# A minibinder against the copper chaperone CopZ

A lone tyrosine, the only aromatic residue in the site, sits amid a largely helical stretch of hydrophobic residues, threonines and lysines near the target's C-terminus. The target is the copper chaperone CopZ from Flavobacteriaceae, and the binder is a 71-residue, three-helix minibinder. All structures and binding outcomes here are computed, and none has been checked by experiment.

Target sequence: MNTTVEIQNLKCSGCENTIVRRLNTLEGIRNILVNMEDSTLSFEYDTLLNLEELKRNLRKIGYPITGDANNLTTKTKSYIACAVGSMAK

Starting binder: PPPPSEAALERKLERLVRRIAAFRRLGLRRDRDGRRSQIEAFEELRRILPDIDDDPDLNEQMDRLERLIRA

A model of the two together, with the target as the first chain:
Amino acid sequence: MNTTVEIQNLKCSGCENTIVRRLNTLEGIRNILVNMEDSTLSFEYDTLLNLEELKRNLRKIGYPITGDANNLTTKTKSYIACAVGSMAK
Amino acid sequence: PPPPSEAALERKLERLVRRIAAFRRLGLRRDRDGRRSQIEAFEELRRILPDIDDDPDLNEQMDRLERLIRA
């Protein structure tokens, strides 16, 4: 199954690296693509459980799907993740 | 004096992160003063972080960021 979701807090190309690295560890998730222009994440998933785990992981790393809560904690995580991703290149 | 607001903390966080990443994004060399500035900003970020959240994933990202700064 293929889907595209809009995510919050995408700020720089470093964010993409962090998102892709984290989500590639998930079972049943493949072909991850981040579109910085649209602030969207596209991917293939096998089950609804895989999709829910992906949403949970996005919240944990600071890039909640649009509609999910976006508080100081998630914004802080995204700032740090962006810096890590930028420097890791 | 009242404690900092969430908005003030967010601005401080953004400012600290930008200082940490600025040398890499701008192609600037990390001389002694630049490295000290990065380390100072990182230490301030680490100091304020527990007031925001104590999350193992966040702590892991902070450890990774520290390794990159000190490399």

Each variant is built on and compared with the template, the best design so far. Substitutions are always in the binder.

## The loop and the flanks of the interface

D55→W is predicted to reduce binding. In the template, this loop aspartate forms a salt bridge with target K77. Tryptophan removes the charge and adds bulk, either of which may explain why the variant finds no reliable binding pose.

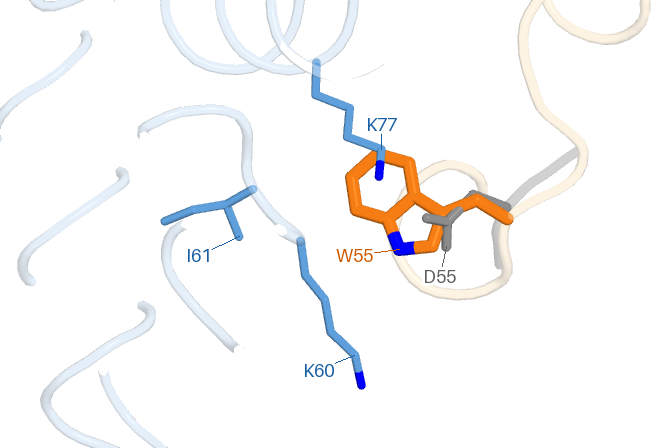
D55→W near target K60, I61 and K77, with the old side chain gray, the new one orange and target residues blue. In every panel, a dashed line is a polar contact in that particular model; the description keeps to bonds found in a majority of the models.

With R24→S, the binder is predicted to be as tight as the template. The helix 1 arginine lies against target M87 and hydrogen-bonds to the backbone of target M87 and K89. Serine gives up those bonds but touches target S86 and M87, while binder D57 gains a salt bridge to target K77.

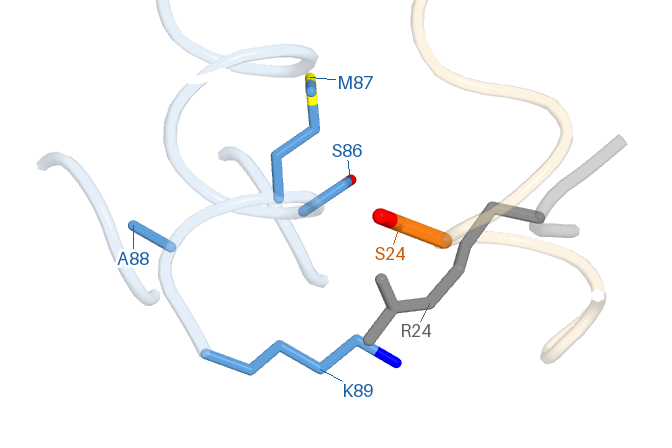
R24→S beside target S86, M87, A88 and K89.

The binder with Q61→Y and L65→Q underperforms the template in the prediction. No dependable pose emerges. In the template's helix 3, Q61 only grazes target T18, I80, A81 and V84, while L65 rests on target A83 and V84. Crowding by tyrosine or a polar amide on that nonpolar surface could each be responsible.

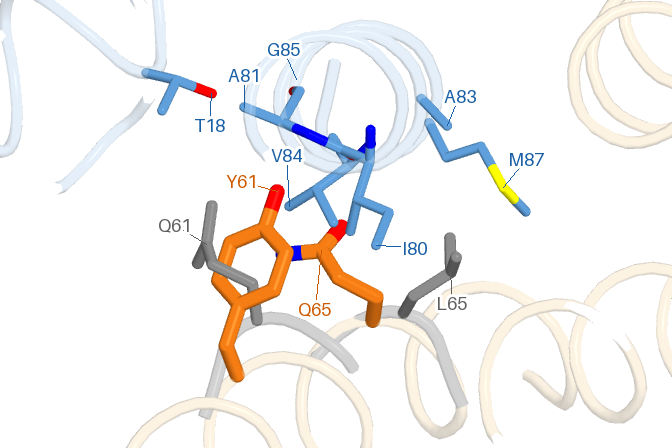
Q61→Y and L65→Q laid onto the earlier pose, near target I80, A81, A83 and V84.

For L58→M, predicted binding moves neither up nor down. Methionine covers target K77 and I80 as the helix 3 leucine does, so a flexible hydrophobic chain of similar size seems acceptable. Binder R24 loses its hydrogen bond to target M87.

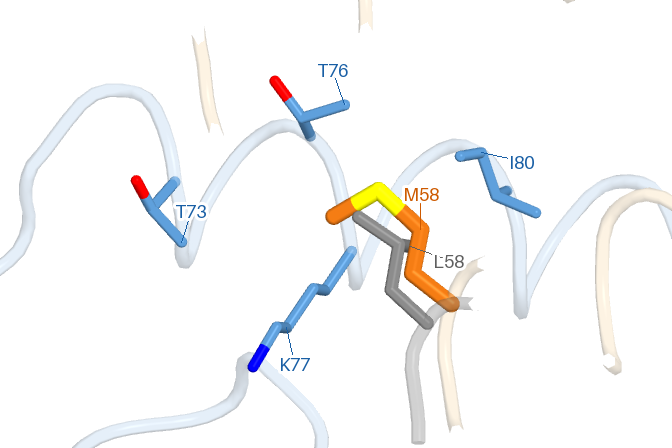
L58→M beside target K77 and I80.

The E6→D variant is expected to bind about as tightly as the template. Both acids touch target L72 from the start of helix 1, suggesting that length matters little here. Binder D55 no longer lies against target K77.

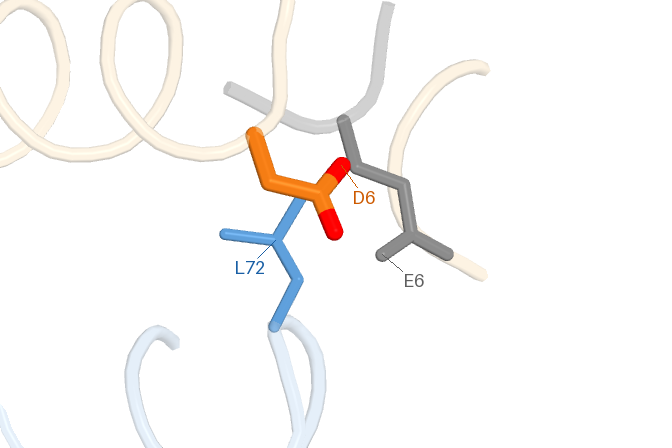
E6→D next to target L72.

R24→L lowers predicted binding. The model cannot place this variant with confidence. Leucine cannot make arginine's hydrogen bonds to the target backbone, but the serine variant manages without them, so the trouble may be a hydrophobic group at this edge of the site.

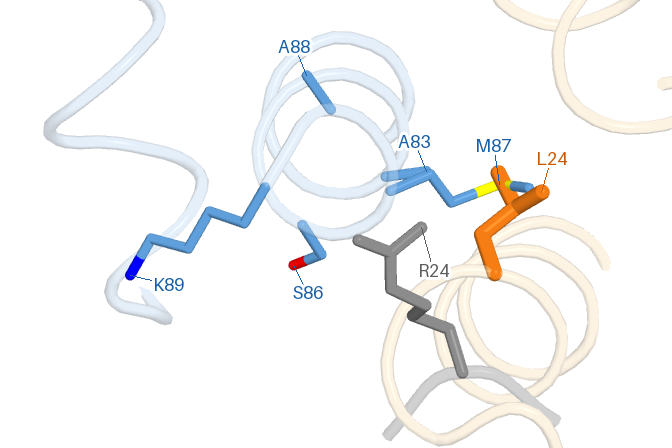
R24→L laid onto the earlier pose, near target S86, M87 and K89.

Next is R24→E, which gives a binder modelled to be as tight as the template. Glutamate keeps contact with target M87 without the hydrogen bonds, although binder L58, L65 and I69 lose contact with target I80, A83 and M87, respectively. Position 24 apparently accepts polar residues of either charge.

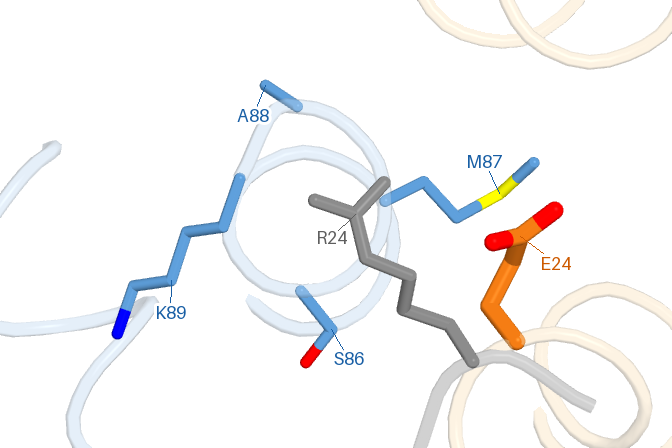
R24→E beside target S86, M87 and K89.

The binder carrying R24→M and L45→Y is predicted to fall short of the template. It has no convincing pose. Methionine repeats the hydrophobic character of leucine at 24, while tyrosine enlarges a helix 2 residue that only brushes target I80. Their effects cannot be separated.

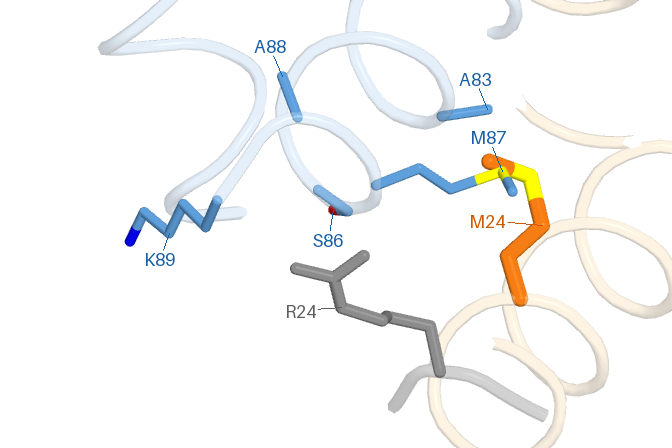
R24→M laid onto the earlier pose, near target S86, M87 and K89.

## The central face, from target T76 to S86

With Q61→M, predicted binding goes up. Where glutamine makes only glancing contact, methionine settles against target K77, I80 and A81. An unbranched nonpolar chain probably suits this surface better than an amide. Binder D57 also gains a salt bridge to target K77, as binder D55 stops packing against that lysine. This variant becomes the template.

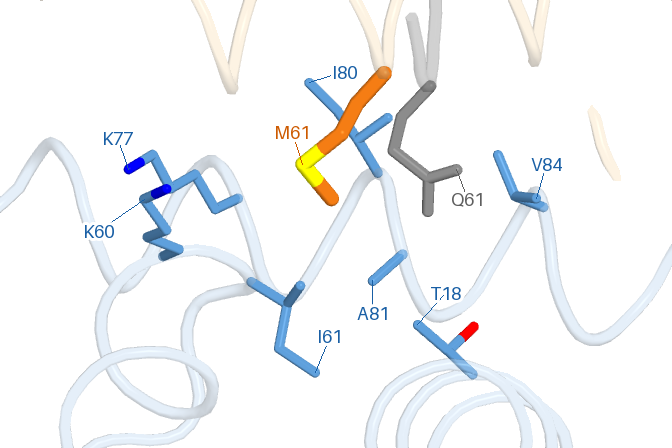
Q61→M among target I61, K77, I80, A81 and V84.

The A21→I variant is predicted to bind more tightly than the template. Alanine on helix 1 makes no lasting contact, whereas isoleucine reaches target A83 and S86, plausibly filling the space over these small residues. Binder L9 loses contact with target L72. The substitution is carried forward.

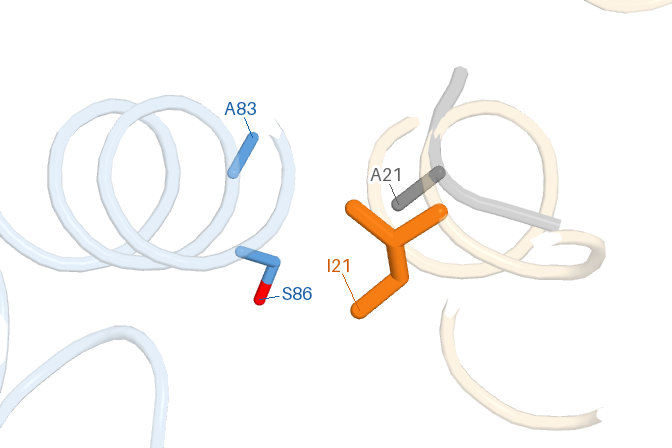
A21→I beside target A83 and S86.

Together, L13→F and D55→E reduce predicted binding. Leucine on helix 1 spans target T76 and Y79, but phenylalanine touches only T76. Glutamate preserves the salt bridge to target K77. Binder D53 comes away from target T73, and binder R24 gains a hydrogen bond to the target S86 backbone. A poorly fitting ring is plausible, though neither substitution is tested alone.

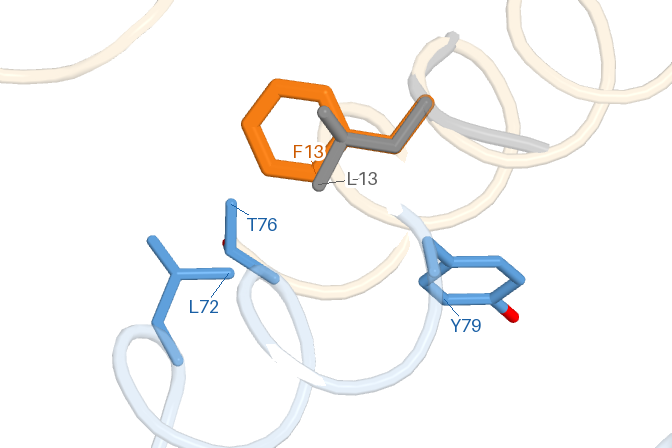
L13→F near target L72, T76 and Y79.

Combining L13→I with R64→E yields a tighter predicted binder than the template. Isoleucine keeps the contacts with target T76 and Y79. On helix 3, glutamate touches target V84 as arginine does, but removes a positive charge close to target R21. Relief of that repulsion may help, although the credit belongs to the pair. Binder L9 regains target L72, and binder V17 loses target A83. Both substitutions enter the template.

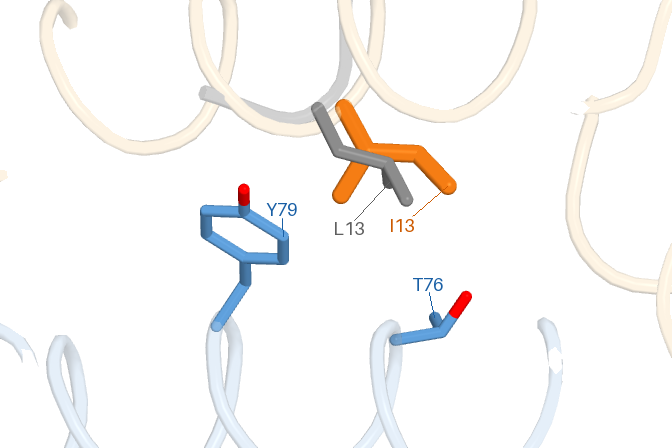
L13→I against target T76 and Y79.

## Around target L72 and along helix 3

The binder with I52→F is predicted to underperform the template. Isoleucine on helix 2 nestles against target L72 and T76, whereas phenylalanine holds no steady contact. Binder D53 loses its hydrogen bond and packing with target T73, and binder L45 replaces L58 against target I80. The ring seems not to fit the space isoleucine occupies.

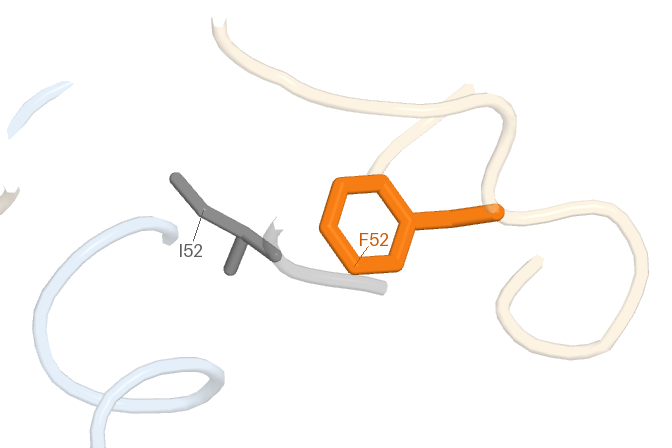
I52→F with the old binder laid onto the new pose, where no target residue is close enough to be drawn.

For E14→R with L65→S, predicted binding falls sharply. Arginine on helix 1 still lies against target Y79, but serine barely reaches the target, giving up leucine's hold on target A83 and V84. Binder I21, L58 and M61 also shed contacts. Lost hydrophobic packing at 65 would fit the earlier glutamine variant too, but neither is isolated, and the charge reversal at 14 may contribute.

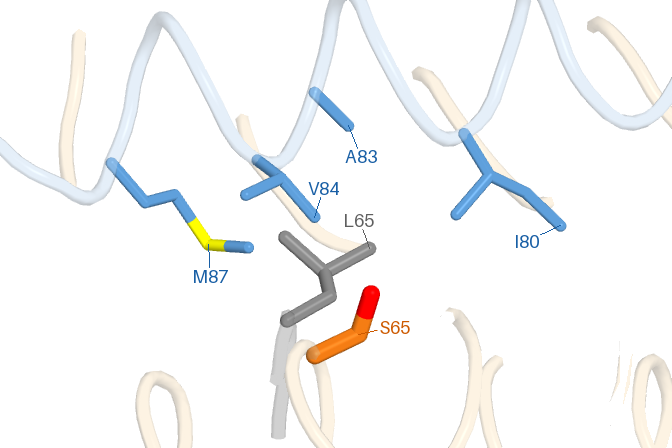
L65→S near target I80, A83, V84 and M87.

The variant with I13→V and E64→A is expected to bind about as tightly as the template. Valine still spans target T76 and Y79, while alanine lets go of target V84 and binder L58 loses target I80. This hints that avoiding a positive charge at 64 matters more than supplying a negative one. The template is retained.

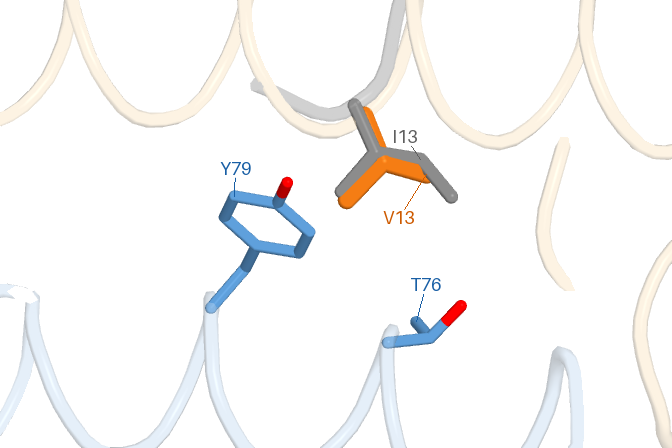
I13→V against target T76 and Y79.

E6→D, now on the updated template, leaves predicted binding as it was. Aspartate again keeps glutamate's contact with target L72. Binder D57 gains a salt bridge to target K60, with no evident benefit.

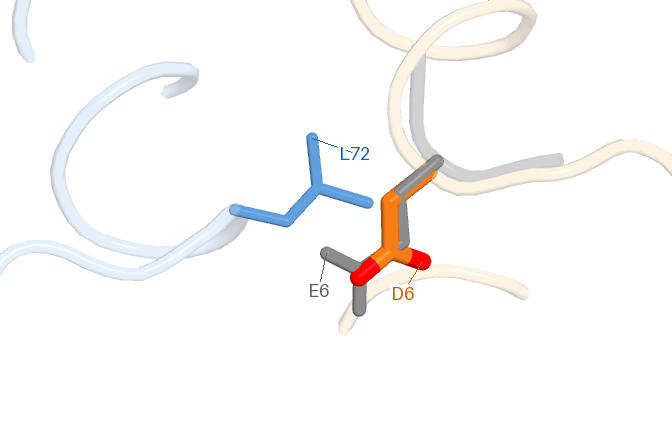
E6→D beside target L72.

L9→R produces a binder predicted to be looser than the template. Leucine on helix 1 packs against target L72, which arginine hardly touches. Binder I52 also loses that leucine, and binder D53 loses its hydrogen bond and packing with target T73. A charged group probably unsettles this hydrophobic corner.

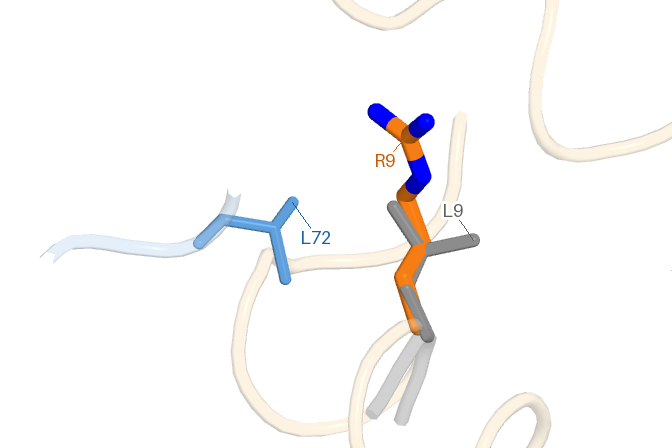
L9→R next to target L72.

The binder with L9→K and D57→Y trails the template in the prediction. Lysine keeps contact with target L72, and tyrosine on helix 3 extends aspartate's contact with target K60 to target R22 and I61. However, binder D53 loses its hydrogen bond to target T73, and binder M61 leaves target I61. Charge at 9 may again be unwelcome, but the tyrosine could share the blame.

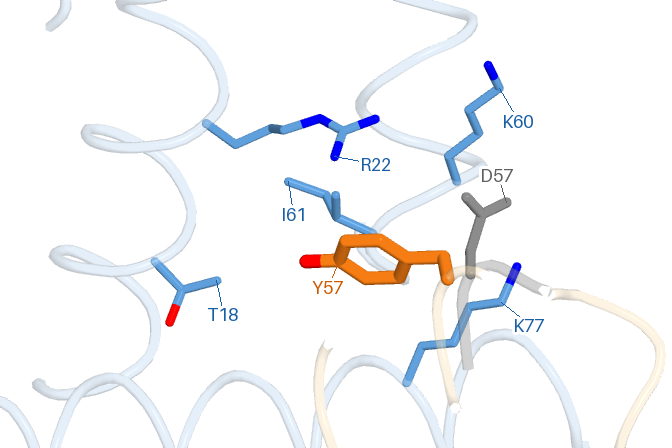
D57→Y near target R22, K60, I61 and K77.

With L58→F, predicted binding drops steeply. Phenylalanine keeps leucine's contact with target K77 but not with target I80. Binder I52 loses target L72, and binder D53 trades its hydrogen bond to target T73 for a salt bridge to target K77. Since methionine is tolerated here, the rigid, bulky ring is the likely problem.

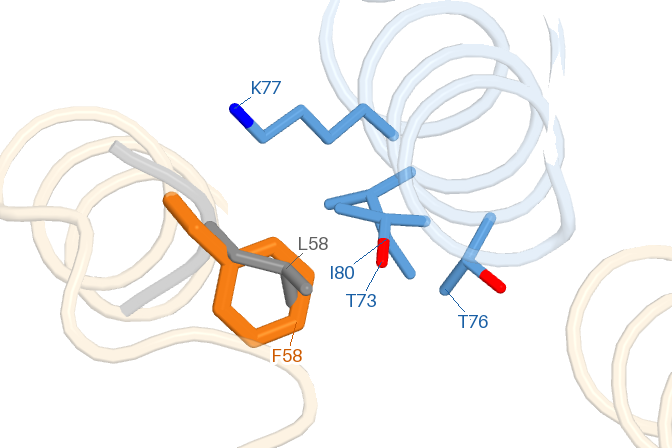
L58→F among target T73, T76, K77 and I80.

## The interface as a whole

The best design carries L13→I, A21→I, Q61→M and R64→E. It has a confidently modelled interface and is predicted to bind far better than the starting binder.

Final binder: PPPPSEAALERKIERLVRRIIAFRRLGLRRDRDGRRSQIEAFEELRRILPDIDDDPDLNEMMDELERLIRA

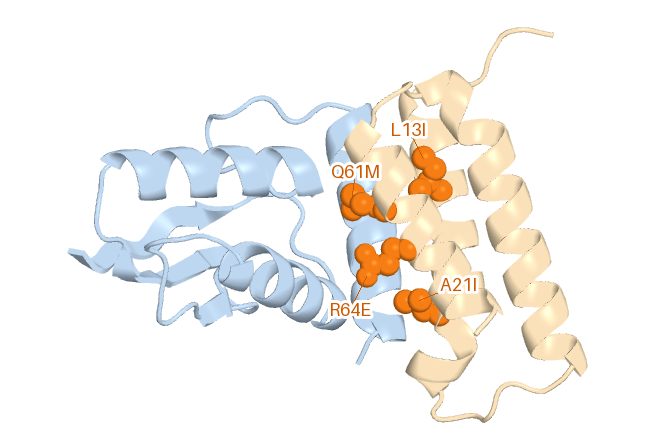
The final complex, with the target pale blue, the binder pale orange and side chains that differ from the start as orange spheres.

The predictions favor aliphatic side chains fitted closely along the target's helical face. Binder L9 and I52 cover target L72, and isoleucine or valine at binder 13 spans target T76 and Y79, with binder E10 hydrogen-bonded to that tyrosine. Leucine or methionine at binder 58 and methionine at 61 cover target K77 and I80. Binder I21 reaches target A83 and S86, while binder L65 and L68 cover the stretch from target A83 to A88.

Around this core, the predictions favor keeping binder D53 by target T73, an acid at binder 55 for target K77, a polar residue at binder 24 and probably no positive charge at binder 64. They disfavor aromatic rings at binder 52, 55 and 58, leucine at 24 and a basic residue at 9. On the evidence of paired substitutions only, a ring at binder 13 or 61 and a polar residue at 65 also look best avoided.